The target is a 4Fe-4S dicluster domain-containing protein from Comamonas, possibly just one domain of the full protein. The binder is an antibody Fv, numbered sequentially along each chain.

Target sequence: MAAPRKALPEIDPQRCTGCGWCIAVCPPHVLSLQVQSATGFGSKRSTLHDVPGCTGCALCAVRCPFDAIEMVKIAKP

Starting antibody: VH: QVQLVQSGGEVKKPGASVKVSCKASGYLSIRSYISWVRQAPGQGLEWMGWIRVSRGETKYAQKVQGRVSMTIDTHTSTANMELRSLRSDDTAVYYCAKYEKIYSPYDIYYGMVVWGQGTTVTVSS VL: DVVMTQSPLSLPVTLGQPASISCRSSQSVVDYYGDIYLSWFQQRPGQSPRRLIYKGSNRASGVPDRFSGSGSGTDFTLKISRVEAEDVGVYYCMQTLEEPWTFGGGTKVEIK

A model of the two together, with the target as the first chain:
């Protein structure tokens, strides 16, 4: 039985620049750049769009050059 | 390693406020918490709260809830704790402590804990 | 709140002899994943606390190997295998599983 993942990335939109490095390093490809405004305009930020697909490996947080991603422990599954 | 240097001691009257600063010698990462702990004379350690560097989220101990404010200025790497409506039983040494998350594949733990030197706050009439 | 109860409150010990300090929590400080949120701190006279042990049994960097932690669930022990003069001080356990983070009442280690 595979160990459950312990944490998910939380992106701080004030620190994130939309550079895309986290997307490139994410093995299951669960992150994307998305506009945060309902109008569809404005700066794009990294967003966890596929929560079930995330393995909790922390590569996105470790590799973020802008210190914008924190791994946050999941409450009981 | 990273050091935490706190502001100097203070003497206050009941009803006043005190602001204790805690400056880190290096960058405060999004993975960091600053915890505030106090110690009344001859007594044990009492947790007051923490602040996450990430977006400034705080949690306060109920005993000080409503009287305490914690902030972080990331440009100066300085945490501040303000305690309002001081009472004589707030007389204590106030410490800041930095906790930092360490990530390894599929694991998180708090790997680093560094304490400031303490700030004596005396509340007397 | 998780109540942390230490014993003994005072521990006079002969130099070179072992010391053992107990910490009991009112509820488990182990999370769903089996991770232990129990640390031990030492406060020498006139100094800030420093961390000795984290995750129940891991020694922090720079801590001599005469210090060891053990236990799980609600019962934890800090041992000093051979007490030295520099070990005088107050020892605290602390849990960080749930807010408010809570400390034990402390154990004062003295040389007799």
């Amino acid at each position: 039985m595979a160990a459950p993942r312990k944490a998910l990335p939380e992106i701080d939109p004030q620190r994130c620049t939309g550079c895309g490095w986290c997307i490139a390093v994410c093995p299951p490809h669960v992150l994307s750049l998305q506009v945060q405004s309902a109008t569809g305009f404005g700066s794009k930020r990294s967003t966890l769009h596929d929560v079930p697909g995330c393995t909790g490996c922390a590569l996105c947080a470790v590799r973020c050059p802008f210190d914008a991603i924190e791994m946050v422990k999941i409450a009981k599954p | 390693q990273v050091q935490l240097v706190q502001s100097g001691g203070e003497v206050k009257k009941p009803g006043a406020s005190v602001k204790v600063s805690c400056k880190a010698s290096g960058y405060l990462s999004i993975r960091s918490y600053i915890s505030w702990v106090r110690q009344a004379p001859g007594q044990g350690l009492e947790w007051m709260g923490w602040i996450r560097v990430s977006r400034g989220e705080t949690k306060y101990a109920q005993k000080v809830q409503g009287r305490v404010s914690m902030t972080i200025d990331t440009h100066t790497s300085t945490a501040n704790m303000e305690l309002r409506s001081l009472r004589s039983d707030d007389t204590a040494v106030y410490y800041c402590a930095k906790y930092e998350k360490i990530y390894s594949p599929y694991d998180i733990y708090y790997g680093m804990v560094v304490w400031g030197q303490g700030t004596t706050v005396t509340v007397s009439s | 709140d998780v109540v942390m109860t230490q014993s003994p409150l005072s521990l006079p010990v002969t130099l070179g002899q072992p010391a053992s300090i107990s910490c009991r929590s009112s509820q488990s400080v182990v999370d769903y994943y089996g991770d232990i949120y129990l640390s031990w701190f030492q406060q020498r006279p006139g100094q800030s606390p420093r961390r000795l042990i984290y995750k129940g049994s891991n020694r922090a960097s720079g801590v001599p190997d005469r210090f060891s932690g053990s236990g799980s669930g609600t019962d934890f022990t800090l041992k000093i295998s051979r007490v030295e003069a520099e070990d005088v001080g107050v020892y605290y356990c602390m849990q960080t599983l749930e807010e408010p983070w809570t400390f034990g009442g402390g154990t004062k280690v003295e040389i007799k």

The site combines strand residues, including the target's E10, E70, M71 and K73, with loops carrying K6, R15, D67 and K76 and a bit of helix at A61 and V62. The heavy chain starts out against the acidic residues and the surface around M71, while the light chain faces the lysines. All structures and effects here come from comparing computer predictions, and none is measured. Each round alters the baseline, the best design up to that point.

Round 1 swaps heavy-chain S to R at position 29, and computed binding goes up. The serine in CDR-H1 only grazes the target's D67, and so does the arginine, while heavy-chain S54 loses its hydrogen bond to the target's E70. A positive charge near D67 may help, but the contacts don't explain the gain. R29 joins the baseline.

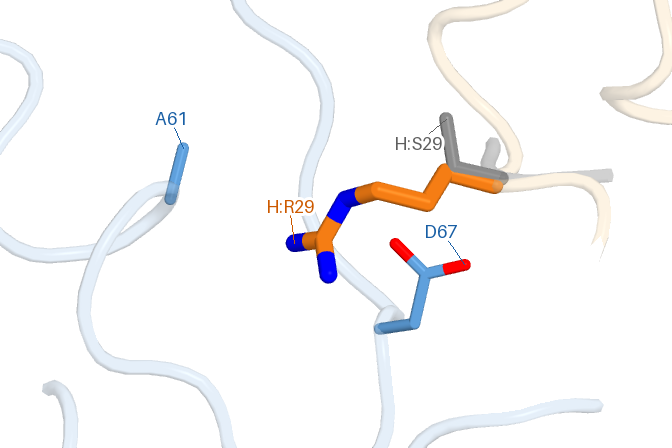
Heavy-chain S to R at position 29 near the target's A61 and D67, with the old side chain gray, the new one orange and target residues blue. Here and below, any dashes link polar atoms that lie close in one sampled model; some don't hold up in repeat predictions, and the text doesn't count them.

Round 2 pairs heavy-chain V to A at position 53 with light-chain D to S at position 31. Predicted affinity is lower. The valine only brushed the target's R15, but the aspartate had a salt bridge to its K73, and neither replacement keeps a contact. Light-chain D35 also loses its bridges to K6 and K73, though light-chain E98 gains one to K76. Weaker charge pairing is a plausible cause, but the swaps aren't tested separately.

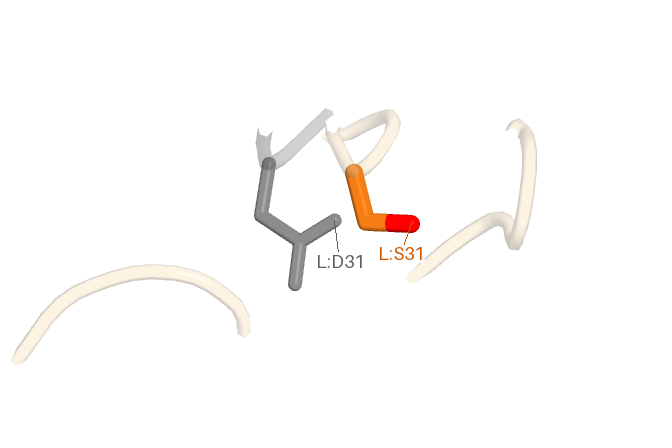
Light-chain D to S at position 31, with the old binder laid onto the new pose and no target residue close enough to draw.

Round 3 changes light-chain Y to W at position 32, and computed binding holds about level. Both rings rest against the target's K76, so the larger one seems to add nothing in this part of CDR-L1. The tyrosine stays.

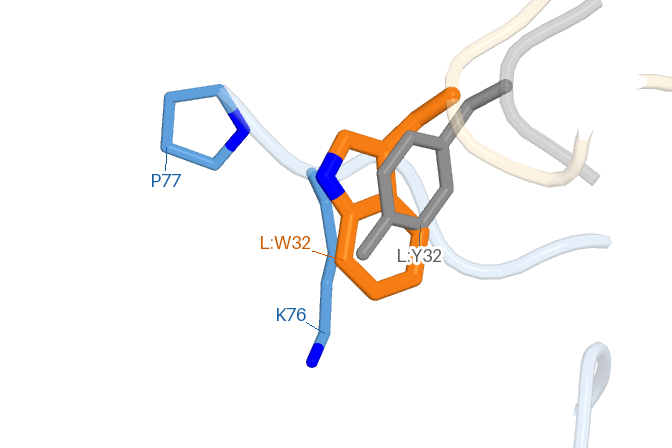
Light-chain Y to W at position 32, beside the target's K76 and P77.

In round 4, heavy-chain Y to T at position 106 comes with light-chain Y to D at position 32. Predicted affinity is essentially unchanged. Heavy-chain Y106 in CDR-H3 only skims the target's K6 in this baseline, and the threonine hydrogen-bonds to it through its backbone. The aspartate still lies against K76 and adds a backbone hydrogen bond. Neither position appears to need a ring, and neither swap is kept.

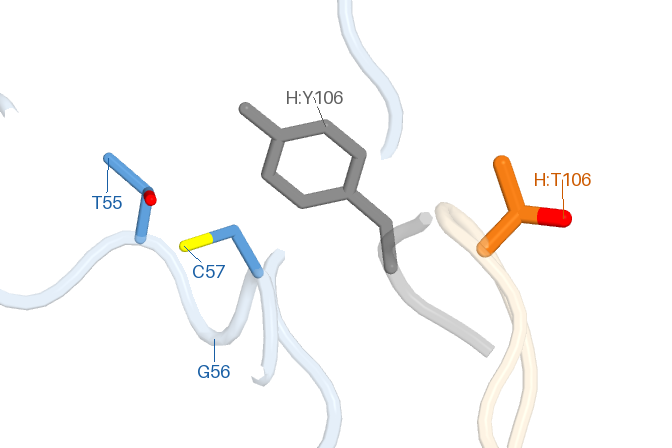
Heavy-chain Y to T at position 106, with the target's T55, G56 and C57.

Round 5 tries heavy-chain Y to N at position 103 and light-chain Y to E at position 33. Computed binding drops sharply. Heavy-chain Y103 had nestled against the target's A58, A61 and M71 and hydrogen-bonded to the M71 backbone. Light-chain Y33 had lain along K6 and K73 and bonded to the I74 backbone. With both rings gone, the model cannot place the antibody reliably, so the new contacts are unknown.

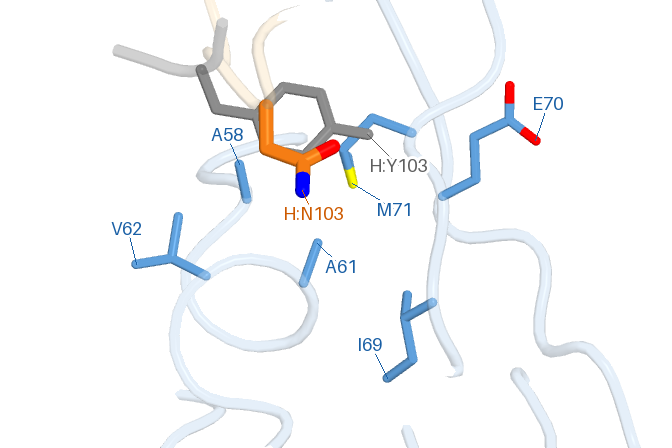
Heavy-chain Y to N at position 103, with the target's A58, A61, V62, I69, E70 and M71.

Round 6 swaps heavy-chain Y to L at position 106, with no real change in predicted affinity. Leucine brushes the target's K6 as lightly as tyrosine did, which again suggests a tolerant position. The baseline stands.

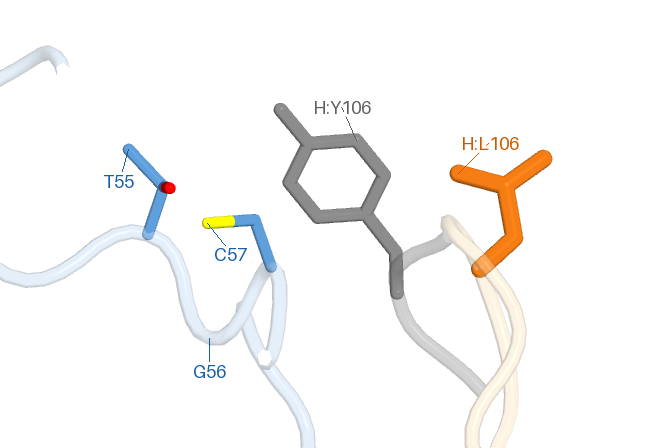
Heavy-chain Y to L at position 106, shown with the target's T55, G56 and C57.

Round 7 combines heavy-chain D to I at position 107 with light-chain Y to L at position 32, and the pair is predicted to weaken binding greatly. The aspartate's faint contact with the target's K6 disappears, as does the tyrosine's contact with K76. Further off, heavy-chain I30 slips away from I69 and E70. Since position 32 has tolerated other changes, removing an acid near the target's lysines may be the larger problem, though this round can't establish that.

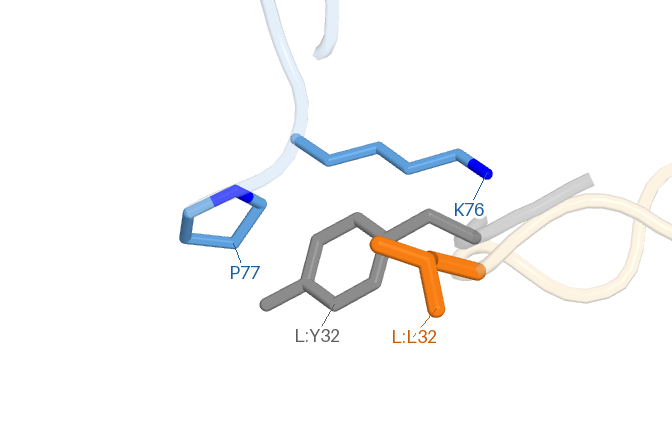
Light-chain Y to L at position 32, beside the target's K76 and P77.

Round 8 changes heavy-chain I to H at position 30. Predicted affinity is much lower. The isoleucine in CDR-H1 fits against the target's R15 and the stretch from D67 to E70. Histidine keeps the backbone bond to D67 and gains hydrogen bonds to D12 and R15, but leaves A68, I69 and E70. The new polar contacts apparently can't replace a snug hydrophobic fit.

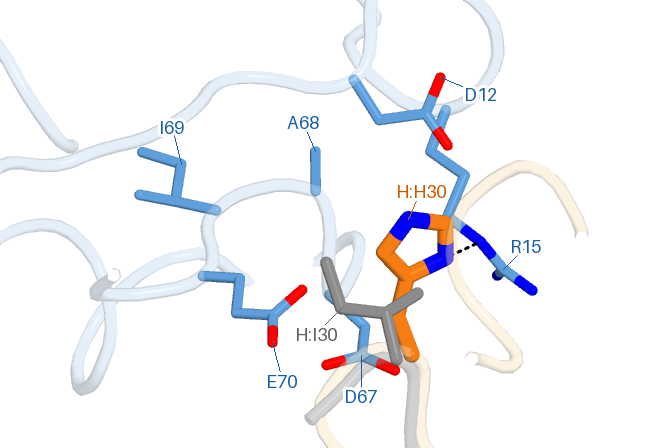
Heavy-chain I to H at position 30, among the target's D12, R15, D67, A68, I69 and E70.

Round 9 brings heavy-chain S to N at position 54 and light-chain Y to W at position 33. Computed binding goes up. In CDR-H2, the longer asparagine hydrogen-bonds to the target's E70, which serine was scarcely reaching. The tryptophan keeps the tyrosine's contacts with K6, K73 and the I74 backbone, and spreads onto P4, R5 and P77. Prolines and the long carbon stems of basic residues are good partners for a broad ring.

Heavy-chain R55 also trades a bond to the target's I11 backbone for a salt bridge with E10. Either swap could be behind the gain, and both enter the baseline.

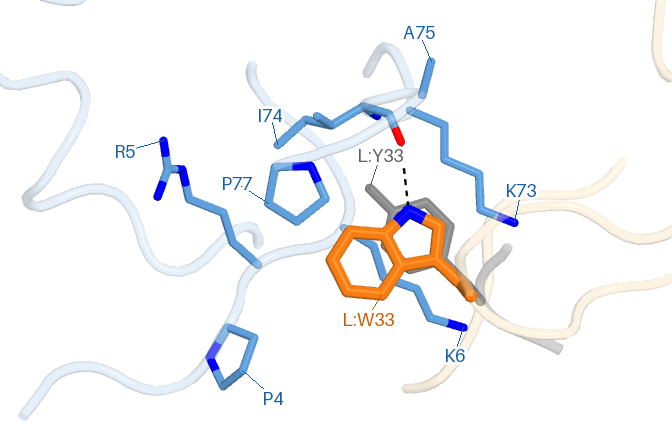
Light-chain Y to W at position 33, with the target's P4, R5, K6, K73, I74, A75 and P77.

Round 10 makes heavy-chain swaps of K to S at position 101 and Y to D at position 103. Computed binding falls a long way. K101 had a salt bridge to the target's E70, and both old residues hydrogen-bonded to the M71 backbone. Neither replacement holds on to the target. Serine is probably too short and aspartate poorly suited to the nonpolar patch, but their separate costs are unknown.

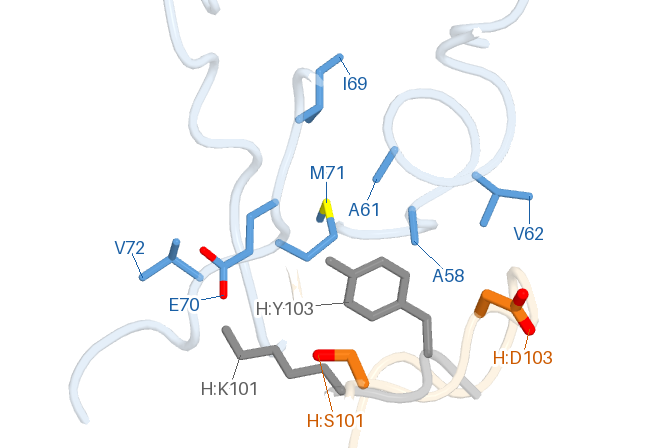
Heavy-chain K to S at position 101 and Y to D at position 103, with the target's A58, A61, V62 and I69 through V72.

Round 11 swaps light-chain D to H at position 35, which is predicted to weaken binding. The aspartate in CDR-L1 bridges the target's K6 and K73, whereas histidine offers only a hydrogen bond to K6. Heavy-chain D107, paired with K73 in this baseline, loses that bridge too. A mostly neutral ring seems a poor substitute for an acid between lysines.

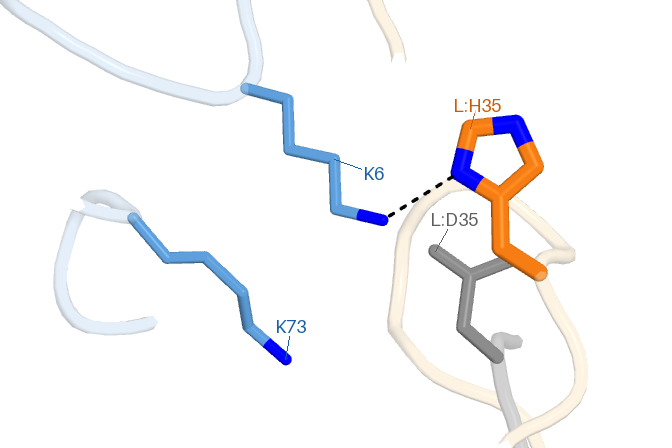
Light-chain D to H at position 35, next to the target's K6 and K73.

Round 12 changes heavy-chain Y to E at position 27, and predicted affinity stays about the same. The tyrosine's hydrogen bonds to the target's R15 and D67 vanish, and glutamate makes no lasting contact. Heavy-chain L28 picks up a backbone bond to R15, which may compensate. Y27 is retained, though it looks dispensable.

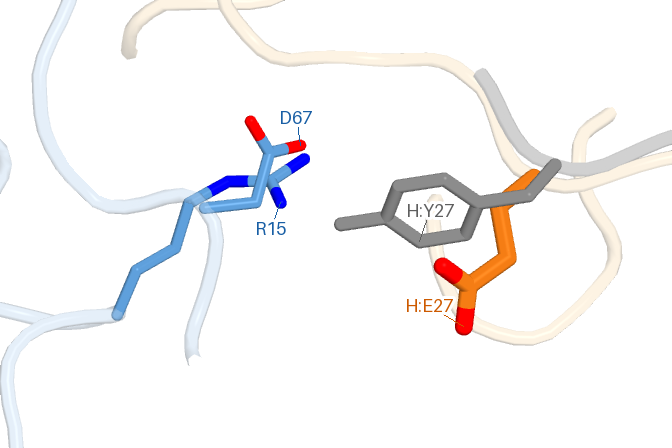
Heavy-chain Y to E at position 27, near the target's R15 and D67.

Round 13 tries light-chain D to R at position 35. Computed binding goes down steeply. Arginine makes only glancing contact with the target's K6 and K73, and both light-chain D31 and heavy-chain D107 lose their bridges to K73. Read with the histidine result, this suggests that losing the negative charge hurts and reversing it hurts more.

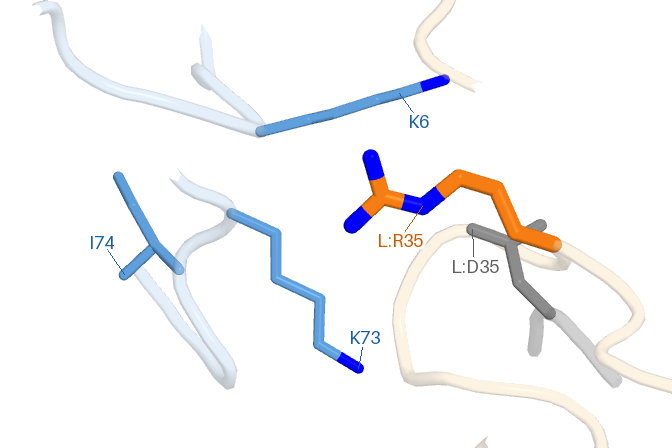
Light-chain D to R at position 35, with the target's K6, K73 and I74.

Round 14 swaps heavy-chain Y to P at position 103, and predicted affinity is lower. Proline touches the target's V62 but gives up A58, A61 and M71, including the backbone hydrogen bond. With this swap made alone, the loss can be tied to position 103, probably through those missing contacts, though proline may also reshape the loop.

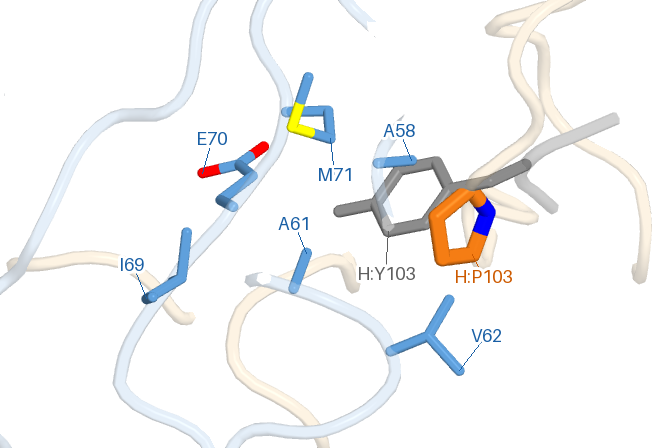
Heavy-chain Y to P at position 103, facing the target's A58, A61, V62, I69, E70 and M71.

Round 15 makes heavy-chain swaps of R to K at position 55 and Y to F at position 103. Together they are predicted to weaken binding substantially. Lysine keeps the salt bridge to the target's E10 but loses arginine's contact with D12. Phenylalanine sits against A61, E70 and M71, without the A58 contact or the bond to the M71 backbone. The tyrosine's hydroxyl may matter, although the lysine could share the blame.

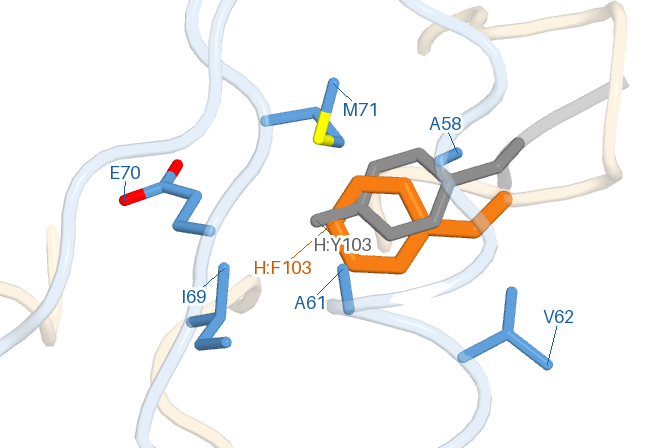
Heavy-chain Y to F at position 103, with the target's A58, A61, V62, I69, E70 and M71.

Round 16 changes heavy-chain Y to A at position 27 and Y to K at position 103. Computed binding goes down. Alanine lets go of the target's R15 and D67, and lysine touches only V62 in place of A58, A61 and M71. Heavy-chain R55 also loses its bridge to E10. Given the earlier single swaps at these positions, 103 is the likelier source of the drop.

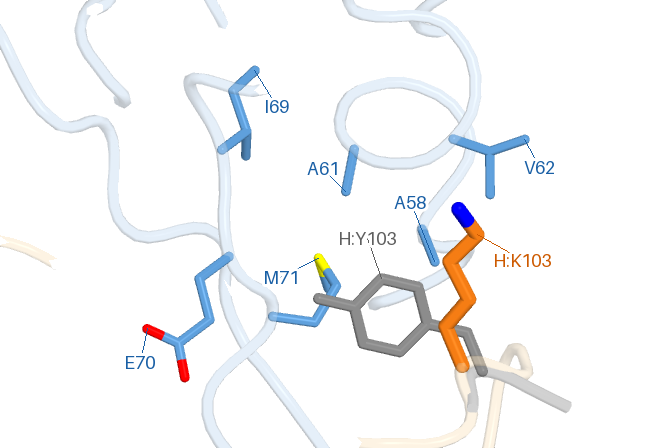
Heavy-chain Y to K at position 103, near the target's A58, A61, V62, I69, E70 and M71.

Round 17 swaps heavy-chain Y to V at position 33 and heavy-chain Y to M at position 106. Predicted affinity is higher. The CDR-H1 tyrosine was only grazing the target's E70, and valine has no persistent contact. Methionine keeps the backbone hydrogen bond to K6 that Y106 makes in this baseline. The contacts don't account for the improvement, and neither swap can be credited alone. Both are kept.

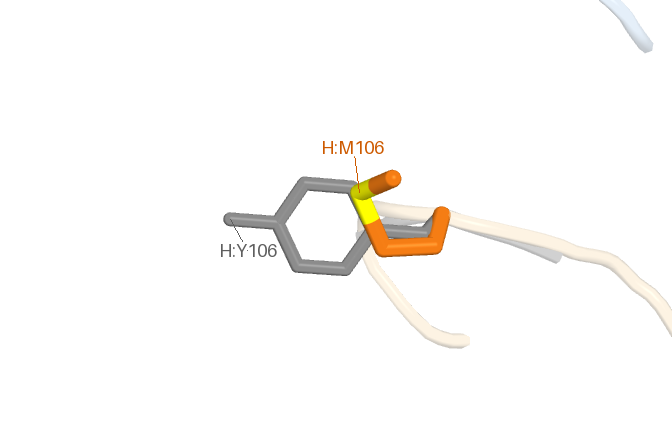
Heavy-chain Y to M at position 106, with no target residue near enough to be drawn.

That makes the round 17 design the best overall, with heavy-chain R29, V33, N54 and M106 and light-chain W33. Its predicted affinity is far higher than the starting antibody's, and its interface is modelled with confidence.

Final antibody: VH: QVQLVQSGGEVKKPGASVKVSCKASGYLRIRSVISWVRQAPGQGLEWMGWIRVNRGETKYAQKVQGRVSMTIDTHTSTANMELRSLRSDDTAVYYCAKYEKIYSPMDIYYGMVVWGQGTTVTVSS VL: DVVMTQSPLSLPVTLGQPASISCRSSQSVVDYWGDIYLSWFQQRPGQSPRRLIYKGSNRASGVPDRFSGSGSGTDFTLKISRVEAEDVGVYYCMQTLEEPWTFGGGTKVEIK

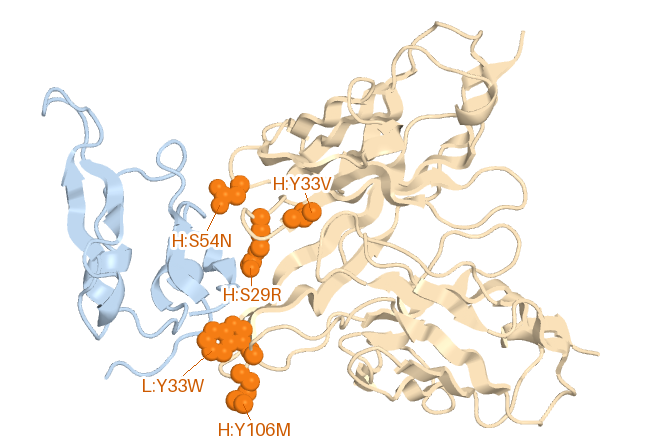
The final complex, with the target pale blue, the binder pale orange and the side chains that differ from the start as orange spheres.

On this target, the predictions favor matched charges around a few closely fitted side chains. The target's K6 and K73 call for acids, most clearly at light-chain 35 and probably at light-chain 31 and heavy-chain 107. Its E10 and E70 are met by basic heavy-chain R52, R55 and K101, with N54 as a hydrogen-bond partner, though none of these is tested alone. The close fits come from heavy-chain I30 against D67 to E70, heavy-chain Y103 against A58, A61 and M71, and a large ring at light-chain 33, where tryptophan covers the most surface.

Heavy-chain 27 and 106 and light-chain 32 appear to leave room for variation. The changes the predictions disfavor are a neutral or positive residue at light-chain 35, a polar ring in place of heavy-chain I30, and the loss of heavy-chain Y103, since every design without that tyrosine has lower computed binding.